The target is an Xcc1710-like domain-containing protein: MPLNQEHPDYTYALRAADGRHAKVNEQILQQSFILMPDELVEHWPVPSLGQLQPAHMDAVLALNPAVILLGTGERQQFPSTDVLAACLTRGIGLEAMTNAAAARTYNVLASEGRRVALAMIVGG

The starting binder is a nanobody: EVQLQASGGGLVQAGGSLRLSCAASRSDLEYNRRGWYRQAPGKQRELVASINKNGIANYPDSVKGRFAISRDNAENTVYLQMNSLKPEDTAVYYCNTVSKDAELFWGQGTQVTVSS

Here is the predicted structure of the unmutated complex.
């Protein structure tokens, strides 16, 4: 069985990610961004987890995801309960993890045809 | 700054059709996801259609098969064709977009009223 089955509707892949940069296909991103399998929002104005407010999730939720992955940088950190509530009141789960883990999880979910949104904090 | 101009609302009999339009003032929005939402009195605003930059649409089950979103990138305009309208579709309809810089813009609402 091939390990890397091709899935339709999957345009963007995470090639690399850490706390300072991410490589989306051939594009290097050095600031926070939002990614869907079919859409890249290149600038998400959240330079660090400590600056993340519930209102910042509005743009993520407007992409109509089924699940949100929050990349918190080099180490796992947890967003405030207010940020979690902003997603949960819309019925959308949010999973916080390192940027490296979020990139791997995003690639898996996107390859499965899931409407995953990756909100990745970079530079902080 | 983006201005979204929604039009096409009105009063229609049940079973009828309406076509909503949402024109945007910025050309770079042809690359952004566009959406239509509605809000009935006493209810939360809900998504009724979205369309990505490649023309792929999404709908909740409540309107699937009756509503169709489309985009005309040359006119920077998104349309919502609403067919087989029901009284339950009565609401104020809003369009939005998300820019490549995570900016969320909303248009003014347009009233759709479906009489029985």
């Amino acid at each position: 069985m091939p390990l890397n089955q091709e899935h339709p509707d999957y345009t963007y892949a995470l090639r690399a990610a850490d706390g300072r940069h991410a490589k989306v296909n051939e594009q290097i991103l050095q600031q926070s961004f939002i990614l869907m399998p079919d859409e890249l929002v290149e600038h998400w104005p959240v330079p660090s987890l400590g600056q993340l407010q519930p209102a910042h999730m509005d743009a993520v939720l407007a992409l109509n995801p089924a699940v949100i992955l929050l990349g918190t940088g080099e180490r796992q950190q947890f967003p405030s309960t207010d940020v979690l509530a902003a997603c949960l009141t819309r019925g959308i789960g949010l999973e916080a993890m390192t940027n490296a883990a979020a990139a791997r999880t995003y690639n898996v979910l996107a390859s499965e045809g899931r409407r995953v949104a990756l909100a990745m904090i970079v530079g902080g | 700054e983006v201005q979204l101009q929604a039009s096409g609302g009105g009063l229609v009999q049940a079973g009828g059709s309406l076509r909503l339009s949402c024109a945007a003032s910025r050309s770079d929005l042809e690359y952004n996801r566009r959406g239509w939402y509605r809000q009935a009195p006493g209810k939360q605003r809900e998504l009724v259609a979205s369309i990505n930059k490649n023309g792929i649409a999404n709908y909740p089950d409540s309107v699937k098969g009756r509503f169709a979103i489309s985009r005309d990138n040359a006119e920077n305009t998104v349309y919502l064709q609403m067919n087989s309208l029901k009284p339950e579709d009565t609401a104020v309809y809003y369009c939005n977009t998300v820019s490549k810089d995570a900016e969320l813009f909303w248009g003014q609402g347009t009233q759709v009223t479906v009489s029985s």

Numbering runs sequentially along each chain, not by an antibody scheme. All structures and changes in binding are computed, not measured.

The site spans the target's acidic D38 and E39, the stretch from V41 to W44, a helix bearing D58, A59, A62 and L63, and loop residues N64 and R115. In the binder's CDR1, R33 forms salt bridges with target D38 and E39, and in CDR2, N52 hydrogen-bonds to that same D38. In CDR3, K100 and A102 pair with the target backbone around H43, while V98 and L104 rest against the helix. Mutations are always in the binder and are made on the current lead, the best design so far.

## Variant 1: I56N

What I56N does to predicted binding is leave it about as is. Neither side chain at this CDR2 position holds a target contact, although binder A102 loses its backbone bond to target H43. The starting design remains the current lead.

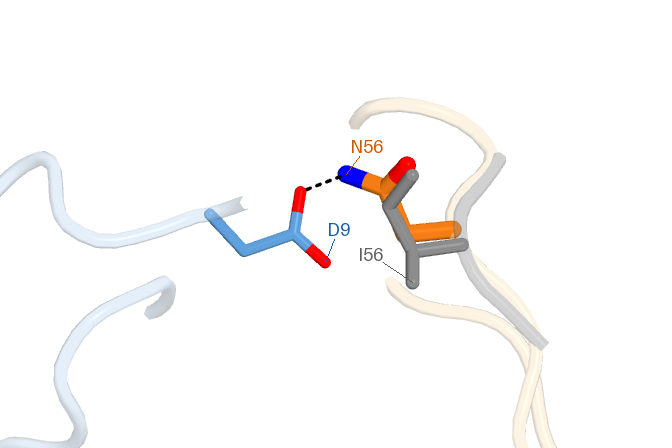
I56N with target D9, showing the old side chain in gray, the new in orange and the target in blue. These views use one predicted model apiece and draw its polar contacts as dashes; some don't hold up in repeat predictions, and the text doesn't count them.

## Variant 2: Y31I, N32L, K100S

What Y31I, N32L and K100S do, basically, is reduce predicted binding. Binder position 31 stays uninvolved and L32 meets target V41, but S100 and A102 lose backbone bonds to target E42 and H43, respectively. Looser CDR3 pairing may outweigh the new packing.

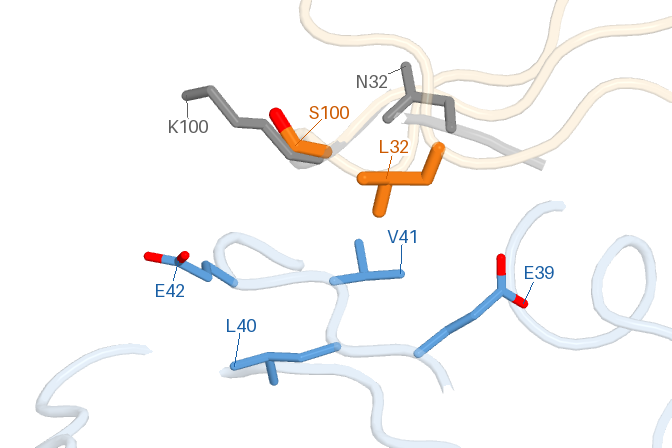
K100S and N32L with target E39 to E42.

## Variant 3: N52H, L104F

For this binder, N52H with L104F is predicted to hinder binding severely. No reliable pose emerges. The rings may not fit where asparagine bonded to target D38 and leucine lay against the helix.

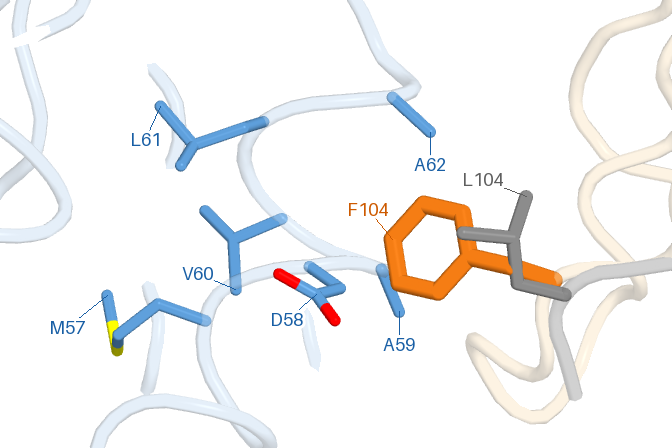
L104F, overlaid on the current lead's pose, with target M57 to A62.

## Variant 4: R33Y, S50V

Modelled binding under R33Y and S50V is greatly impaired, and the binder's placement is uncertain. Tyrosine cannot reproduce arginine's salt bridges, a plausible cost, but valine also removes a hydroxyl near target N64.

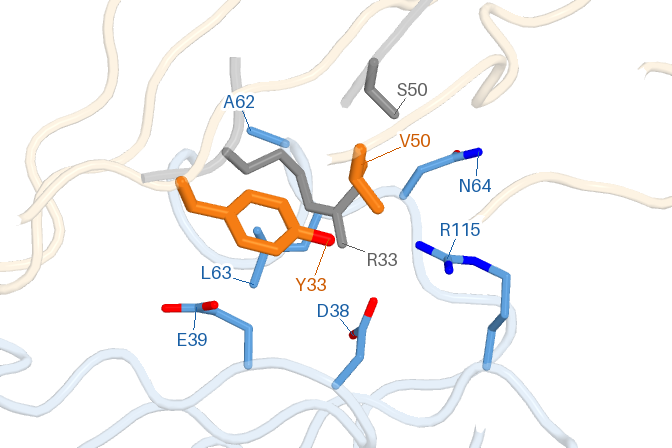
R33Y and S50V with target D38, E39, L63 and N64.

## Variant 5: S50P

Carrying S50P, the nanobody is predicted to bind more weakly than the current lead. Serine only grazes target N64, and proline makes no lasting contact. Binder R33 trades its salt bridge with target D38 for a bond to target L63's backbone, and binder V98 leaves L63. Proline's rigid backbone may shift the binding face.

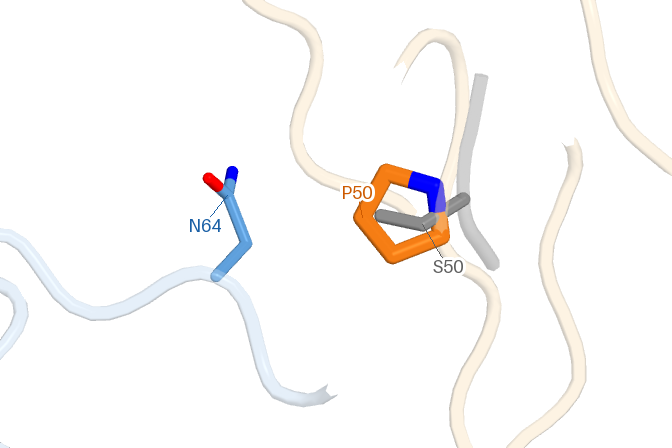
S50P with target N64.

## Variant 6: N58S, V98W

When N58S and V98W enter the current lead, predicted binding is greatly weakened. Serine gives up a faint contact with target R115, and tryptophan lies on target D58, A59 and A62 instead of L63. Contacts with target D38 and N64 break, suggesting that the bulky ring displaces the binder.

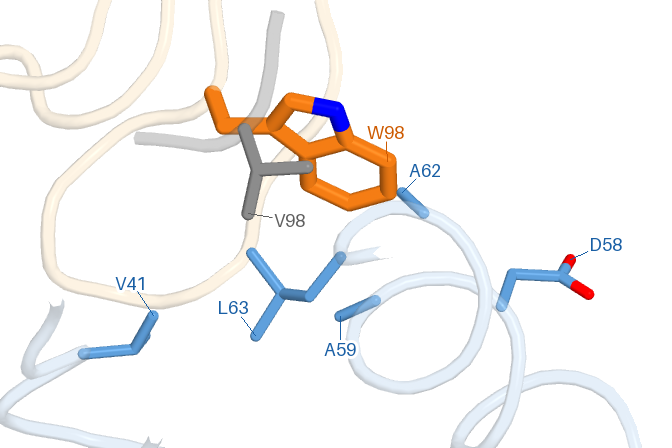
V98W with target D58, A59, A62 and L63.

## Variant 7: D101G, L104Y

What D101G and L104Y do to predicted binding is weaken it sharply. There is no trustworthy pose to interpret. Glycine removes a side chain that lay against target H43 and may loosen CDR3, while tyrosine may crowd the helix.

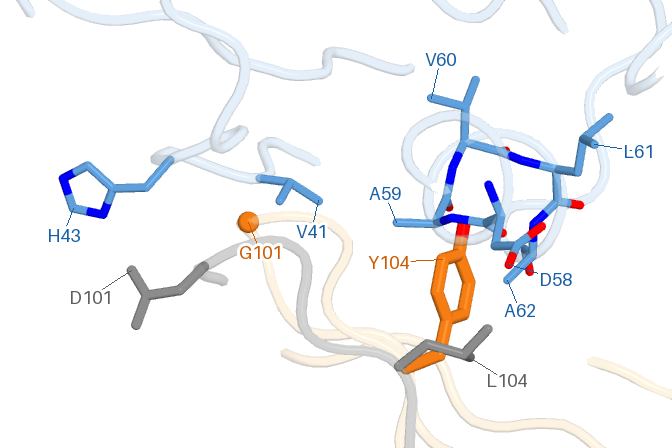
L104Y and D101G, overlaid on the current lead's pose, with target H43, D58 and A62.

## Variant 8: I56N, N58Y

What I56N and N58Y do is boost predicted binding. Binder N58 only brushed target R115, whereas the broad tyrosine ring lies against both R115 and N64. Binder S50 gains a hydrogen bond to target N64, and N56 just reaches target D38. Since I56N alone was neutral, tyrosine probably supplies the gain. Both mutations carry forward.

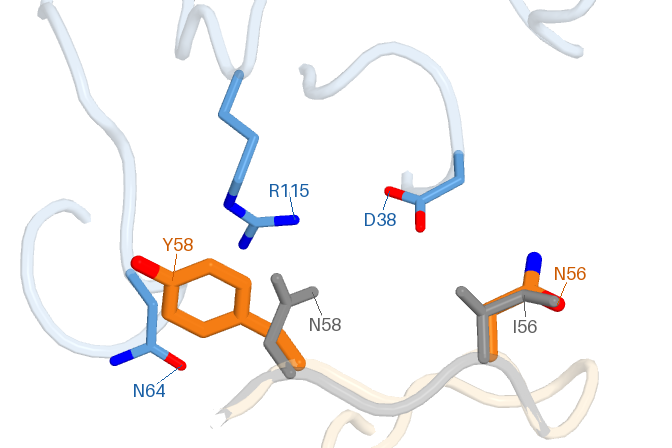
N58Y and I56N with target D38, N64 and R115.

## Variant 9: S50A, Y58R, K100Y

For this binder, S50A, Y58R and K100Y greatly hinder predicted binding. Alanine loses the bond to target N64, arginine puts positive charge beside target R115, and tyrosine contacts target H43 without the former backbone pairing. New bonds to the helix backbone apparently cannot offset this and the loss of contacts with target D38.

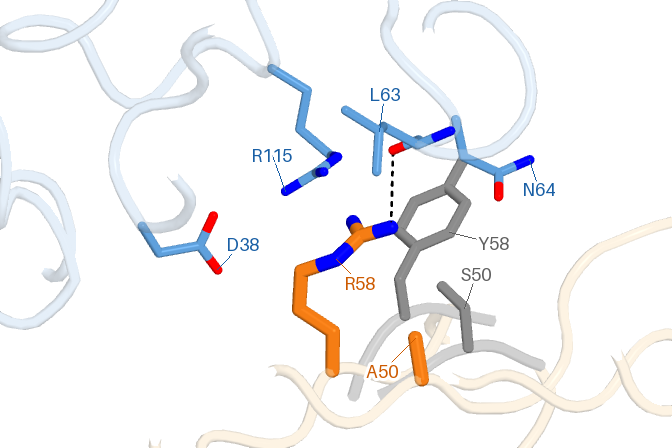
Y58R and S50A with target D38, L63, N64 and R115.

## Variant 10: A102K

Computed binding under A102K is severely impaired, with no dependable pose. Alanine sits against target W44 while its backbone pairs with target H43, which probably leaves no room for a long, charged side chain.

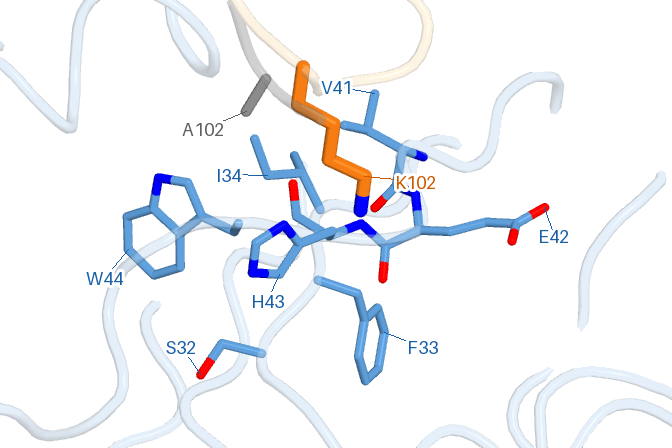
A102K, overlaid on the current lead's pose, with target I34, H43 and W44.

## Variant 11: A102V

Carrying A102V, the nanobody is expected to bind far more weakly than the current lead. It again cannot be placed reliably. Valine is uncharged and only modestly larger than alanine, so space beside target W44 looks like the constraint.

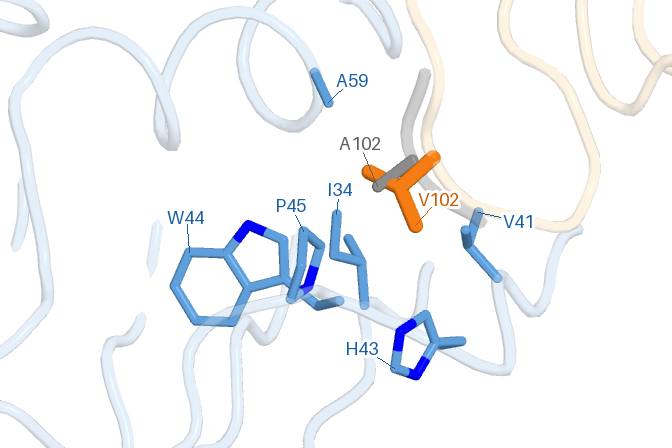
A102V with target I34, V41, H43 and W44.

## Variant 12: V98Y

When V98Y is introduced, predicted binding is greatly weakened. Valine touches target A62 and L63. Tyrosine keeps L63 but exchanges A62 for packing and a hydrogen bond at target A59. These contacts do not explain so large a loss, though bulk may matter.

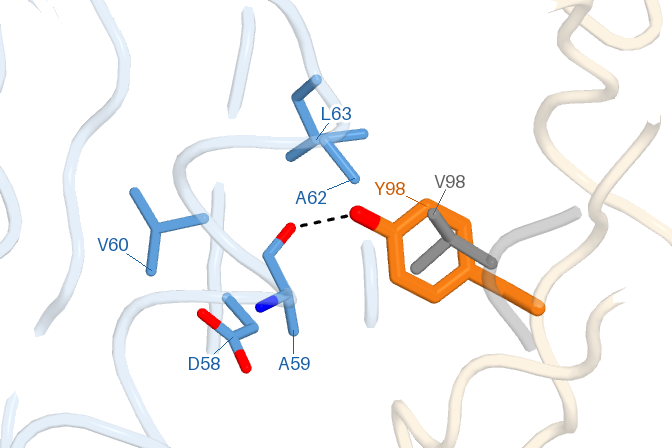
V98Y with target A59, A62 and L63.

## Variant 13: N56S, Y58F, L104M

What N56S, Y58F and L104M do to modelled binding is weaken it greatly. Phenylalanine preserves tyrosine's packing, but methionine loses target A62 and serine no longer reaches target D38. Binder R33 and N52 also let go of D38. No single mutation can be blamed.

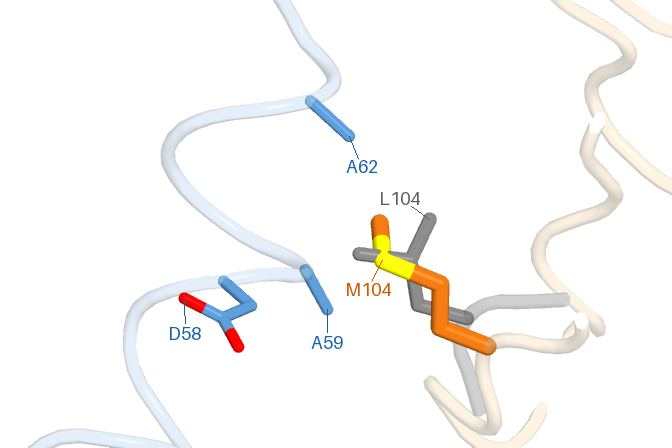
L104M with target D58, A59 and A62.

## Variant 14: Y58F, V98T

What Y58F and V98T do, basically, is cut predicted binding sharply. Phenylalanine again keeps the packing, but the more polar threonine only skims the helix, and CDR3 loses its backbone pairing with target H43. Valine's hydrophobic contact may steady the loop, although the missing tyrosine hydroxyl could also matter.

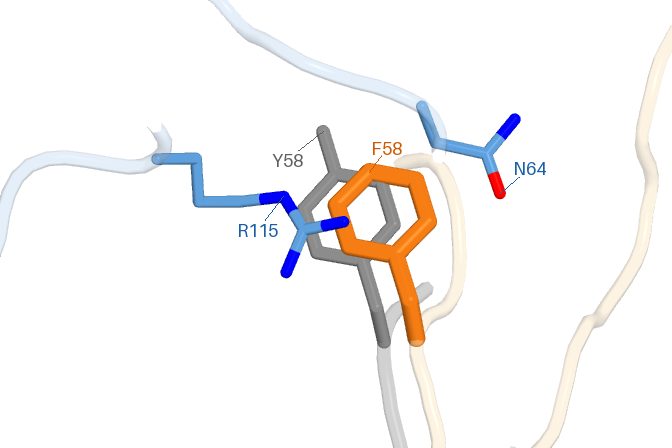
Y58F with target N64 and R115.

## Variant 15: K100N

For this binder, K100N helps predicted binding. Asparagine retains the backbone pairing with target E42 and H43, and adds packing on E42 and a hydrogen bond to its backbone. The short amide seems well placed to reinforce the pairing. This variant becomes the current lead.

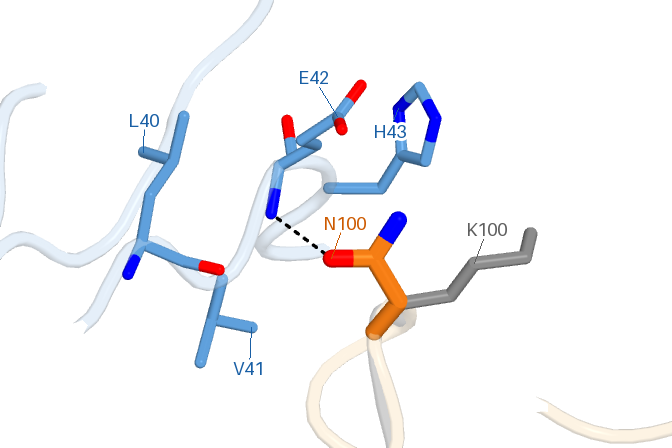
K100N with target L40 to H43.

## Variant 16: S50N, N52T, N100L

Predicted binding under S50N, N52T and N100L is badly impaired, and the pose is unresolved. The replaced side chains hydrogen-bonded to target N64, D38 and E42, respectively. The first two mutations alter a polar group's reach and the third removes one, so any could contribute.

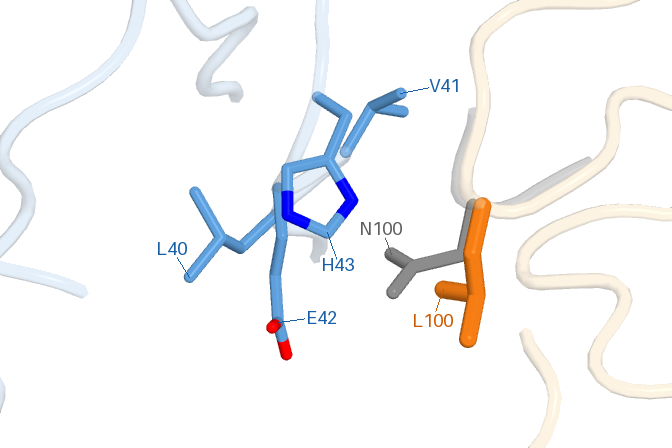
N100L with target L40 to H43.

## Variant 17: N56D, Y58E, A102I

Carrying N56D, Y58E and A102I, the nanobody is predicted to be a far weaker binder than the current lead. No convincing pose is found. Isoleucine probably crowds target W44, in line with the other mutations of A102, and the new acids may repel target D38.

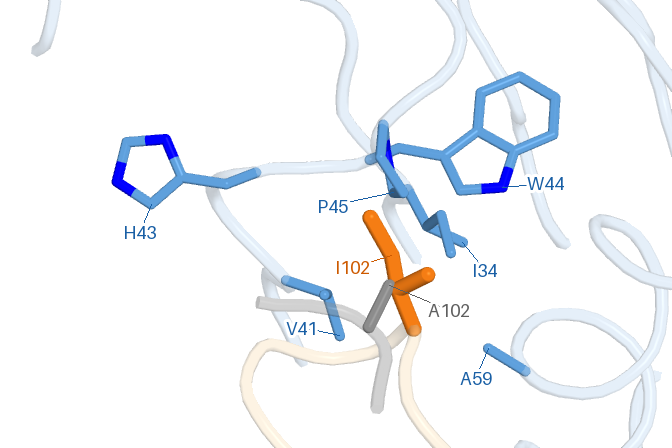
A102I, overlaid on the current lead's pose, with target I34, H43 and W44.

## Variant 18: Y31L, N32L, Y58I

When Y31L, N32L and Y58I are introduced, predicted binding is improved. Binder L31 stays off the interface, L32 swaps a bond to target L40's backbone for hydrophobic contact with target V41, and I58 keeps target R115 while releasing N64. The V41 contact may help, but N32L also appeared in the weaker variant 2, so credit stays with the group. All three carry forward.

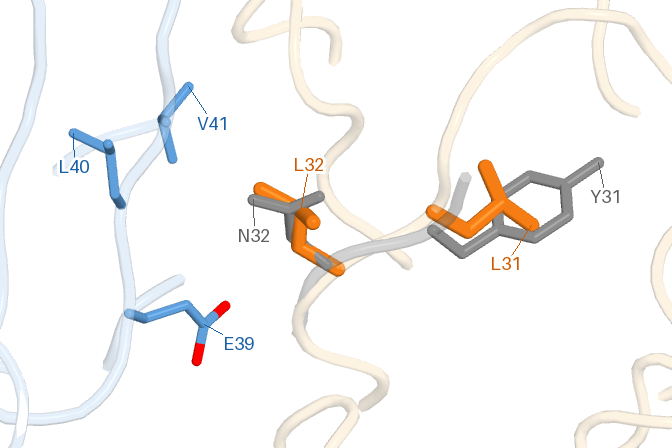
N32L and Y31L with target E39, L40 and V41.

## Variant 19: N52D, V98Y, D101T

What N52D, V98Y and D101T do to predicted binding is weaken it drastically, leaving no credible pose. V98Y was already costly alone, and aspartate would put negative charge against target D38 and E39. Binder D101 only grazed target H43 and P45, so its part is unclear.

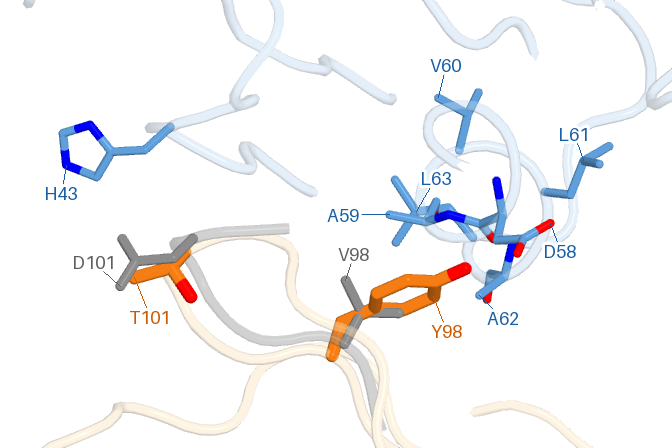
V98Y and D101T, overlaid on the current lead's pose, with target H43, A59 and L63.

## The resulting design

The best design overall is variant 18: EVQLQASGGGLVQAGGSLRLSCAASRSDLELLRRGWYRQAPGKQRELVASINKNGNAIYPDSVKGRFAISRDNAENTVYLQMNSLKPEDTAVYYCNTVSNDAELFWGQGTQVTVSS

It differs from the start by Y31L, N32L, I56N, N58I and K100N, and is predicted to bind far better, with a confidently modelled interface.

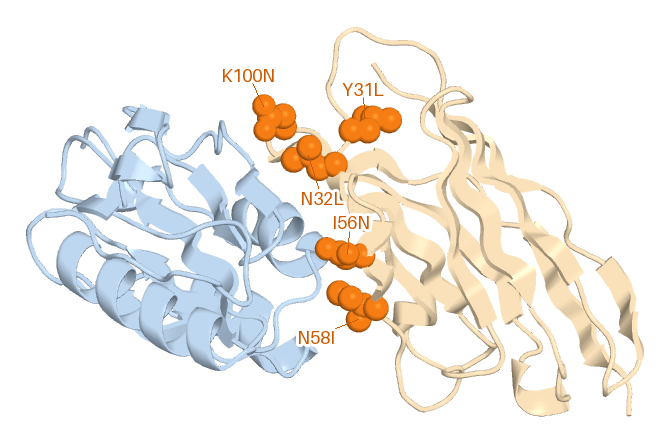
The whole final complex, with the target pale blue, the binder pale orange and side chains that differ from the start as orange spheres.

The predictions favor a binder that meets target D38 and E39 with a positive charge, R33, and a neutral amide, N52. Target N64 takes hydrogen bonds from binder S50 and framework Y37, with framework L47 packed alongside. Tyrosine or isoleucine at binder position 58 suits target R115, and leucine at 32 can cover target V41, though none was tested alone.

In CDR3, they favor intact backbone pairing with target E42 and H43, with asparagine at 100 and a small alanine at 102, plus the aliphatic V98 and L104 against the helix. They argue against enlarging 102, an aromatic ring at 98 and proline at 50. More tentatively, since the evidence comes from combined mutations, they disfavor rings at 104 and new like charges beside target D38 or R115.